Interviewer: How does a small protein grip a site that mixes greasy side chains, charged groups and a strand whose backbone offers hydrogen bonds? The target is a bacterial FeoA-like domain-containing protein, and the binder is a 64-residue minibinder.

The target sequence is MDPELSQLGKAEASGDDAQNAVPLTQLPTGRQARIVRVVHDHDGHWRKLSALGIVPGAIVVLQQRFPTYAMRVGMSTVAVDKQLAQLIWVTPL

The starting binder is STLERFINQSIWIIAEYIKDGEKNIPSEVKQLNGDGDQMTIDLDEVIKKYPDSIEEVLEILKAQ

Predicted structure:
């Protein structure tokens, strides 16, 4: 048994996906991604993002990066500034 | 003002849809910023009220 394959067989693969996530600000326009987490900021912006459907597991398509981060999430189009976009961590699909 | 900023950002959003040839521009965009401001902007109204501004931005986007 290859030791590296044995290590990869452990049930920690889902944690690696979350650790490889990038903030939305690094996603190219037109690129689809899955939200893996939203940072729970001190000011509570995560609650407003959640109410807009920006939650772990949701699929987003980033449509625009300037002057605001506009994305399709579910049936909605949502635009957030850079400060909020940095809270949204995604894995590109 | 916040309203003016969200409207300007919405003009850019509309222009990008037009540049990409999107047939069905969404009727609204939900705007939220880090200062805690939140508004739902009616894109049909922005198109009606700001057609010259949209055209100006579209020219900028096409030049890129």
């Amino acid at each position: 048994m290859d030791p590296e394959l044995s290590q990869l067989g452990k049930a920690e693969a889902s944690g690696d996906d979350a650790q490889n996530a990038v903030p939305l600000t690094q996603l190219p326009t037109g690129r689809q991604a899955r939200i893996v987490r939203v940072v729970h900021d001190h000011d509570g912006h995560w609650r407003k993002l959640s109410a807009l459907g920006i939650v772990p597991g949701a699929i987003v398509v980033l449509q625009q990066r300037f002057p605001t981060y506009a994305m399709r999430v579910g049936m909605s189009t949502v635009a957030v500034d850079k400060q909020l976009a940095q809270l949204i961590w995604v894995t590109p699909l | 003002s916040t309203l003016e900023r969200f409207i300007n950002q919405s003009i850019w959003i509309i222009a990008e849809y037009i540049k990409d040839g999107e047939k069905n521009i969404p009727s609204e965009v939900k705007q939220l910023n880090g200062d805690g401001d939140q508004m739902t902007i009616d894109l049909d109204e922005v198109i009606k009220k700001y057609p010259d501004s949209i055209e100006e931005v579209l020219e900028i986007l096409k030049a890129q």

Designer: The binder's first strand pairs with the target's backbone at Thr77 and Ala79, while its first helix lies across target residues from Gln63 to Ala70. All structures and outcomes here are computed, not measured. Each candidate is compared with the template, the best design so far.

Interviewer: True or false: the binder mutation Lys30Ala is predicted to outperform the template.

Designer: False, it underperforms badly, with no reliable pose. Lys30 lies against the target's Leu52, hydrogen-bonds to Ser76 and pairs with Thr77 and Ala79. Alanine keeps the backbone groups, so the long side chain probably helps secure that pairing.

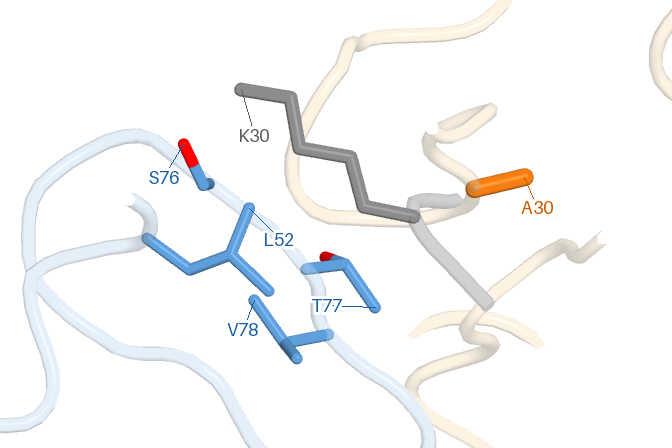
Lys30Ala laid onto the template's pose near Leu52, Ser76 and Thr77, with the old side chain gray, the new one orange and target residues blue. In every panel, a dashed line is a polar contact in that particular model; the text goes by what most predictions agree on, which may be fewer bonds.

Interviewer: Is Val29Glu with Lys30Gln bad news for binding?

Designer: Yes, very bad news in the prediction, and the docking becomes uncertain. Val29 rests on the target's Thr77 and Val78, where a charge may be unwelcome, and glutamine shortens and neutralizes position 30. Either could be responsible.

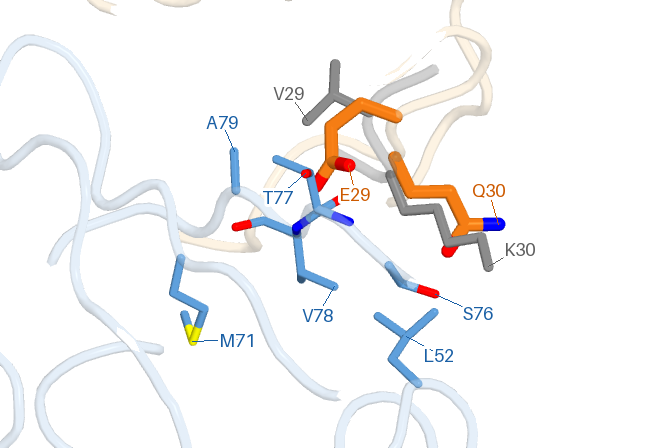
Val29Glu and Lys30Gln laid onto the template's pose near Leu52, Thr77 and Val78.

Interviewer: Is Gln31Asp with Gln38Met an upgrade?

Designer: No, a large predicted downgrade. Both glutamines only graze the target. Asp31 now meets its Ala79, and Met38, on the binder's second strand, meets its Leu52. Closer contact doesn't explain the loss, though aspartate generally suits strands poorly.

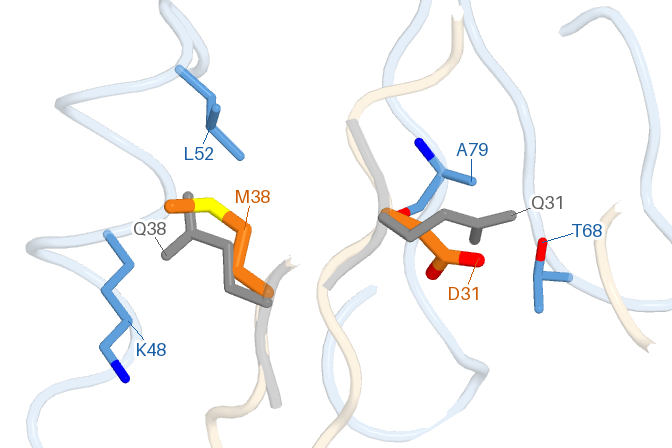
Gln31Asp and Gln38Met with Lys48, Leu52, Thr68 and Ala79.

Interviewer: True or false: Gly34Ser should beat the template.

Designer: True, it is predicted to bind better and becomes the template. This loop glycine bonds through its backbone to the target's His45 and Asp81. Serine keeps those bonds, adds a side-chain hydrogen bond to Asp81 and nestles against Gln83 and Leu84. A hydroxyl suits a carboxylate, which plausibly explains the gain.

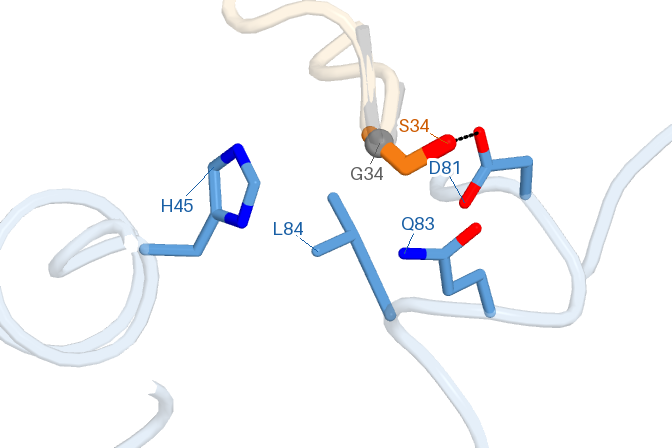
Gly34Ser with His45, Asp81, Gln83 and Leu84.

Interviewer: Does Asp35Glu, next in that loop, hurt?

Designer: Neither good nor bad for predicted binding, so the template stays. Both acids merely brush the target's His45. A backbone hydrogen bond appears between the binder's Trp12 and the target's Gln64, without evident benefit.

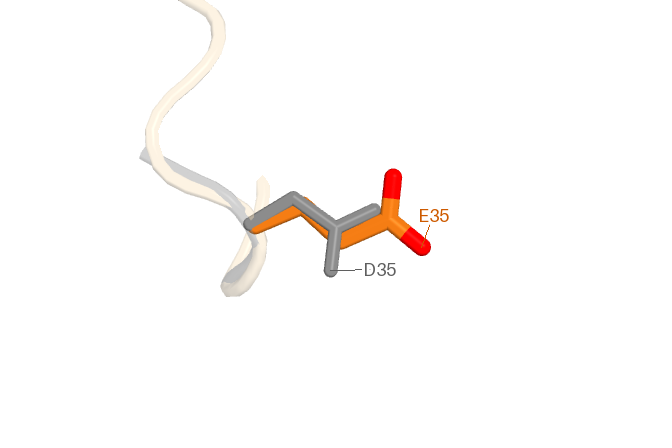
Asp35Glu, with no target residue close enough to draw.

Interviewer: Does Glu28Asn improve on the template?

Designer: No, it's a predicted sideways move. Either residue in this first-strand position hardly reaches the target's Thr77, so the charge seems unimportant. The Trp12 bond appears again, while the binder's Glu16 loses contact with Gln64.

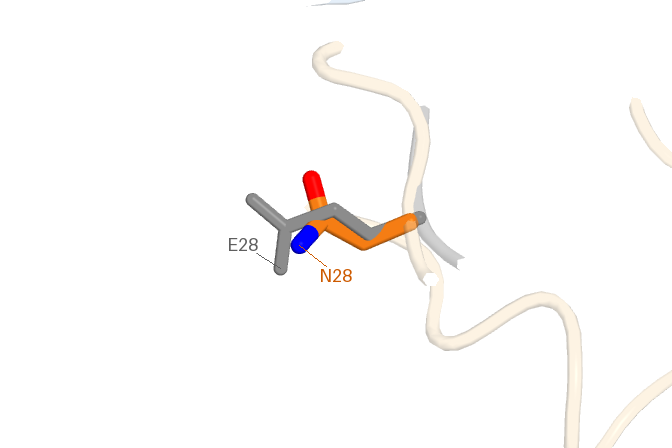
Glu28Asn, with no target residue near enough to show.

Interviewer: True or false: Leu32Met comes out ahead.

Designer: False, the two are predicted to tie. From the first strand, Leu32 sits among the target's Lys48, Leu49, Leu52 and Leu84 and pairs with Ala79. Methionine trades Leu52 for His45 and keeps the rest, with the Trp12 bond also present. Either greasy side chain seems to fill this patch.

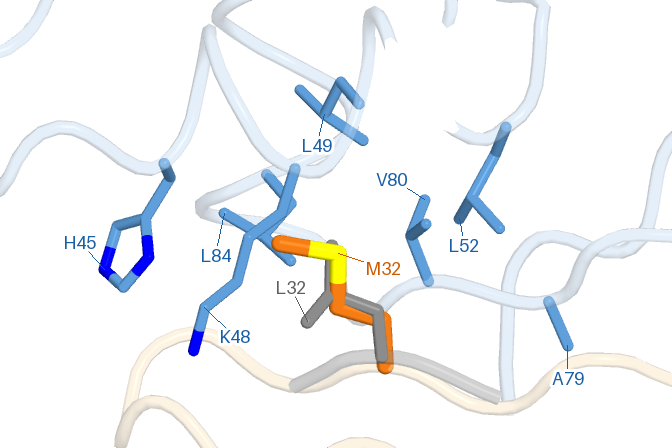
Leu32Met with His45, Lys48, Leu49, Leu52 and Leu84.

Interviewer: Is Glu28Val bad news?

Designer: Neither good nor bad, as modelled. Valine, like glutamate, only skims the target's Thr77, and the Trp12 bond recurs. Acid, amide and hydrocarbon fare alike here, probably because the position contributes little contact.

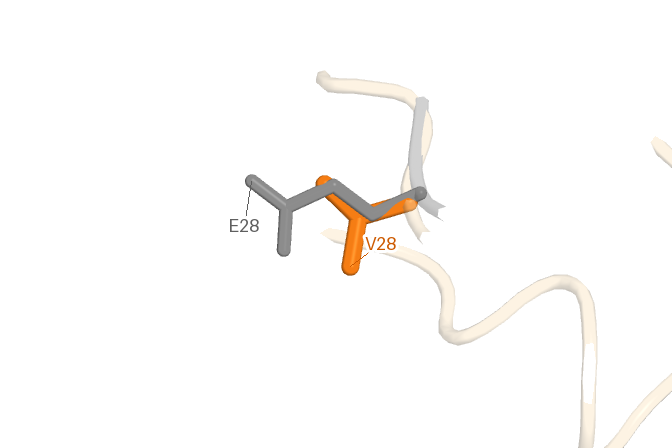
Glu28Val, with no target residue within drawing distance.

Interviewer: Is Val29Phe an upgrade?

Designer: No, a steep predicted downgrade, without a trustworthy pose. Val29 fits against the target's Thr77 beside the paired backbones. Phenylalanine is also hydrophobic but much larger, so I infer that its ring crowds the strands.

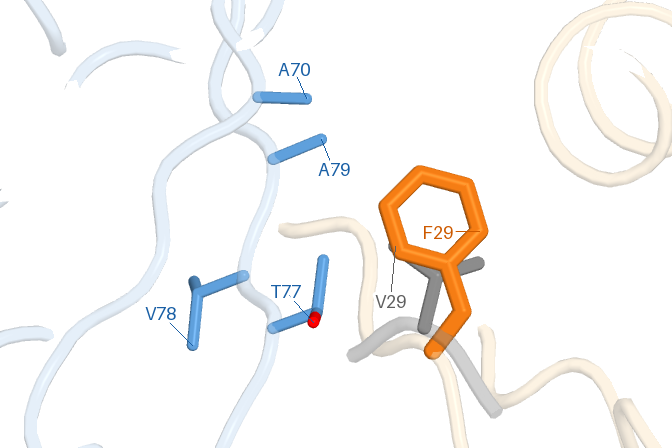
Val29Phe with Ala70, Thr77, Val78 and Ala79.

Interviewer: True or false: Gln9Met with Gln31Asp outperforms the template.

Designer: False, it is predicted to fall far behind, and its placement is uncertain. In the template, Gln9 on the first helix lightly touches the target's Pro67 and Thr68, and Gln31 grazes Ala79. Gln31Asp features in another losing pair, which is suggestive but doesn't isolate it.

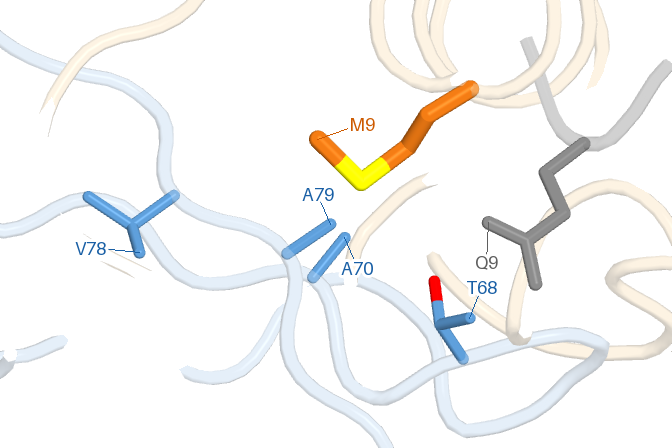
Gln9Met laid onto the template's pose near Thr68, Ala70, Val78 and Ala79.

Interviewer: Is Gln9Ser alone harmful?

Designer: Yes, severely so in the prediction, again with no dependable pose. Gln9's faint contacts with the target's Pro67 and Thr68 don't explain that. The result does show that position 9 is sensitive, so Gln9Met remains a suspect too.

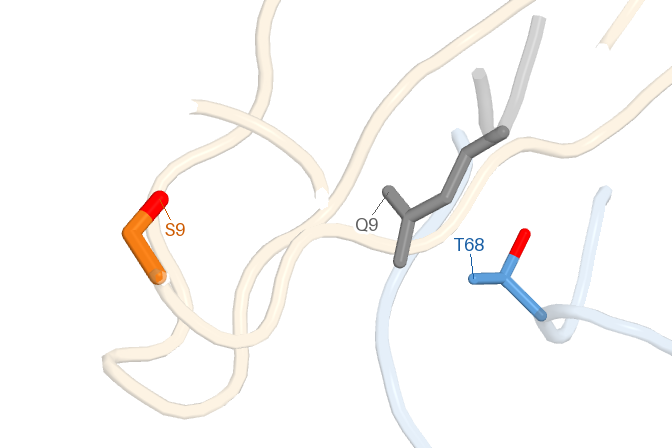
Gln9Ser laid onto the template's pose beside Thr68.

Interviewer: Is Tyr17Leu a step up?

Designer: Yes, a predicted upgrade, and the new template. Tyr17, on the first helix, hydrogen-bonds to the target's Gln63 and leans on Gln63 and Gln64, whereas leucine just brushes Gln63. The Trp12 bond appears, but it also does in tied candidates. The contacts leave the gain unexplained, though leucine may better stabilize the helix.

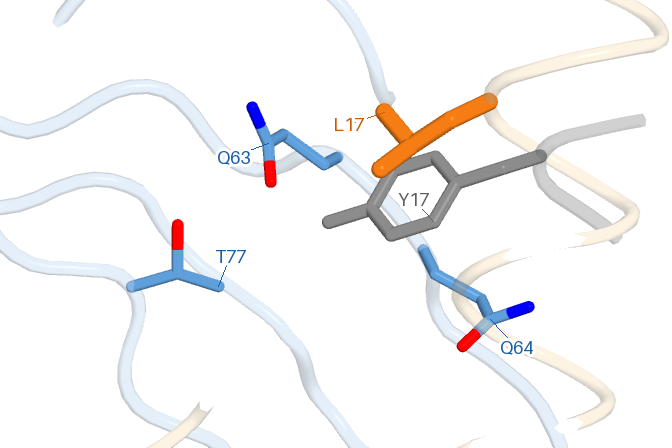
Tyr17Leu with Gln63, Gln64 and Thr77.

Interviewer: True or false: Ser34His beats this template.

Designer: False, the prediction is a tie, and serine stays. Ser34 now hydrogen-bonds to the target's Gln83 as well as Asp81. Histidine drops the Gln83 bond, keeps the others and presses against Asp81. Both can donate a hydrogen bond to that carboxylate, which may be what counts.

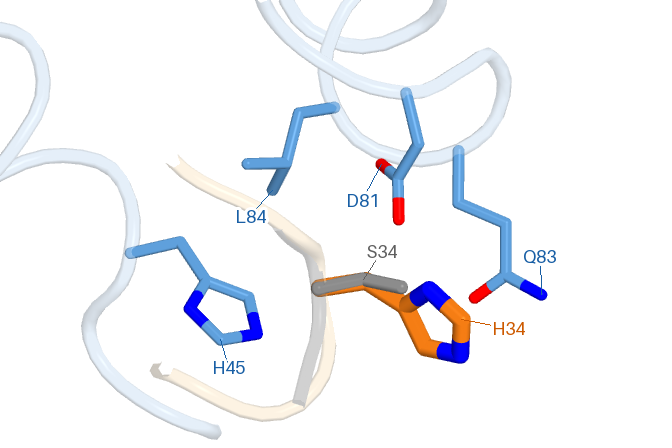
Ser34His with His45, Asp81, Gln83 and Leu84.

Interviewer: Is Gln9Glu with Gln38Tyr bad news?

Designer: No, good news for predicted binding, and both enter the template. Glu9 rests on the target's Thr68, as the similarly sized glutamine does. Tyr38 covers the target's Leu52, which Gln38 scarcely reaches, while the binder's Lys30 loses its Ser76 bond and Leu32 leaves Leu52. A ring on leucine is plausible help, but Met38 also reaches it in a losing pair, and neither mutation is isolated.

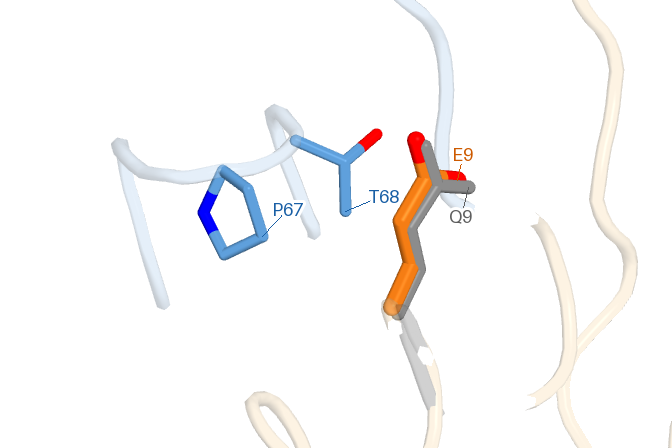
Gln9Glu with Pro67 and Thr68.

Interviewer: Is Asn33Val an upgrade?

Designer: No, a major predicted downgrade, with no convincing pose. Asn33 only skirts the target's His45, Asp81 and Leu84, so lost contact explains little. It ends the first strand, and branched valine may distort the loop carrying Ser34.

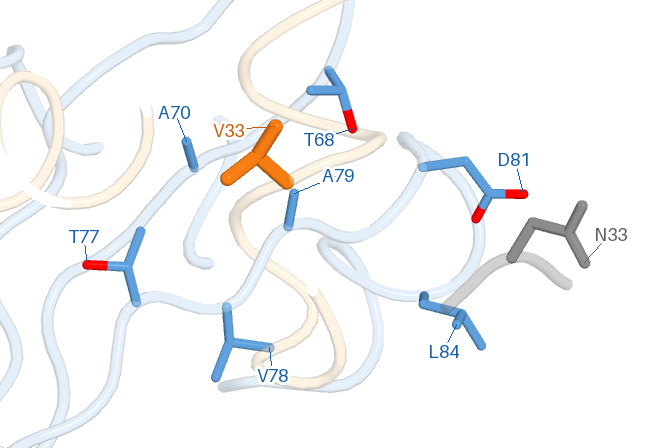
Asn33Val laid onto the template's pose, with Ala79, Asp81 and Leu84 among the target residues.

Interviewer: True or false: Trp12Ile outperforms the template.

Designer: False, it is predicted to underperform. From the first helix, Trp12 spans the target's Phe66 and Pro67, and its backbone bonds to Gln64. Isoleucine retains only Pro67. The binder's Ile13 trades Thr68 for Gln64, and Leu17 leaves Gln63. The broad ring probably helps seat the helix.

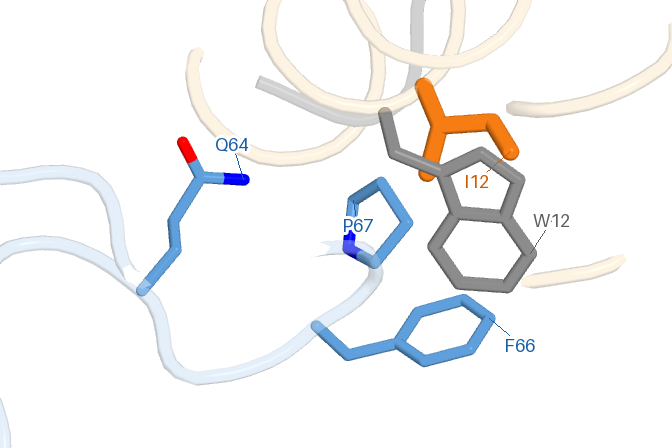
Trp12Ile with Gln64, Phe66 and Pro67.

Interviewer: Which design is best overall?

Designer: The one carrying Gly34Ser, Tyr17Leu, Gln9Glu and Gln38Tyr. It is predicted to bind far better than the start, with a confidently modelled interface.

Its sequence is STLERFINESIWIIAELIKDGEKNIPSEVKQLNSDGDYMTIDLDEVIKKYPDSIEEVLEILKAQ

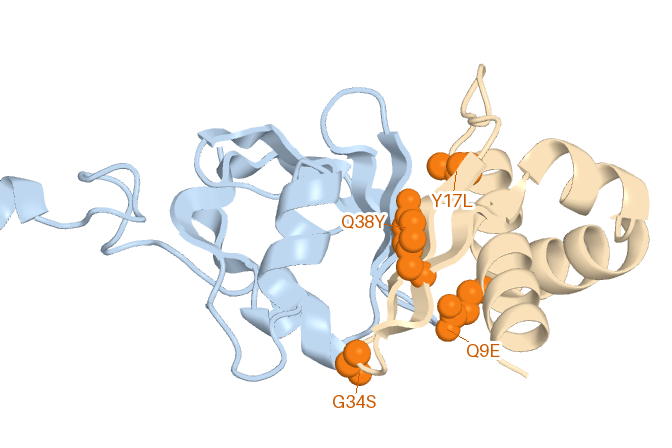
The final complex, with the target pale blue, the binder pale orange and side chains that differ from the start as orange spheres.

Interviewer: What does this target want from a binder?

Designer: The predictions favor a strand paired with the target's Thr77 and Ala79, carrying compact valine at binder position 29, long lysine at 30, and leucine or methionine at 32 for the patch around target Leu49 and Leu84. Asn33 should then lead into serine or histidine at 34, bonding to target Asp81.

On the helix, they favor tryptophan at 12 over target Phe66 and Pro67, and leucine at 17. Glutamate at 9 is favored together with tyrosine at 38, which covers target Leu52. Binder positions 28 and 35 tolerate the changes tried.

They disfavor a bulky ring at 29, valine at 33, and smaller side chains at 9, 12 or 30. Methionine at 9 or 38, glutamate at 29, glutamine at 30 and aspartate at 31 warrant caution, though each appears only in a pair.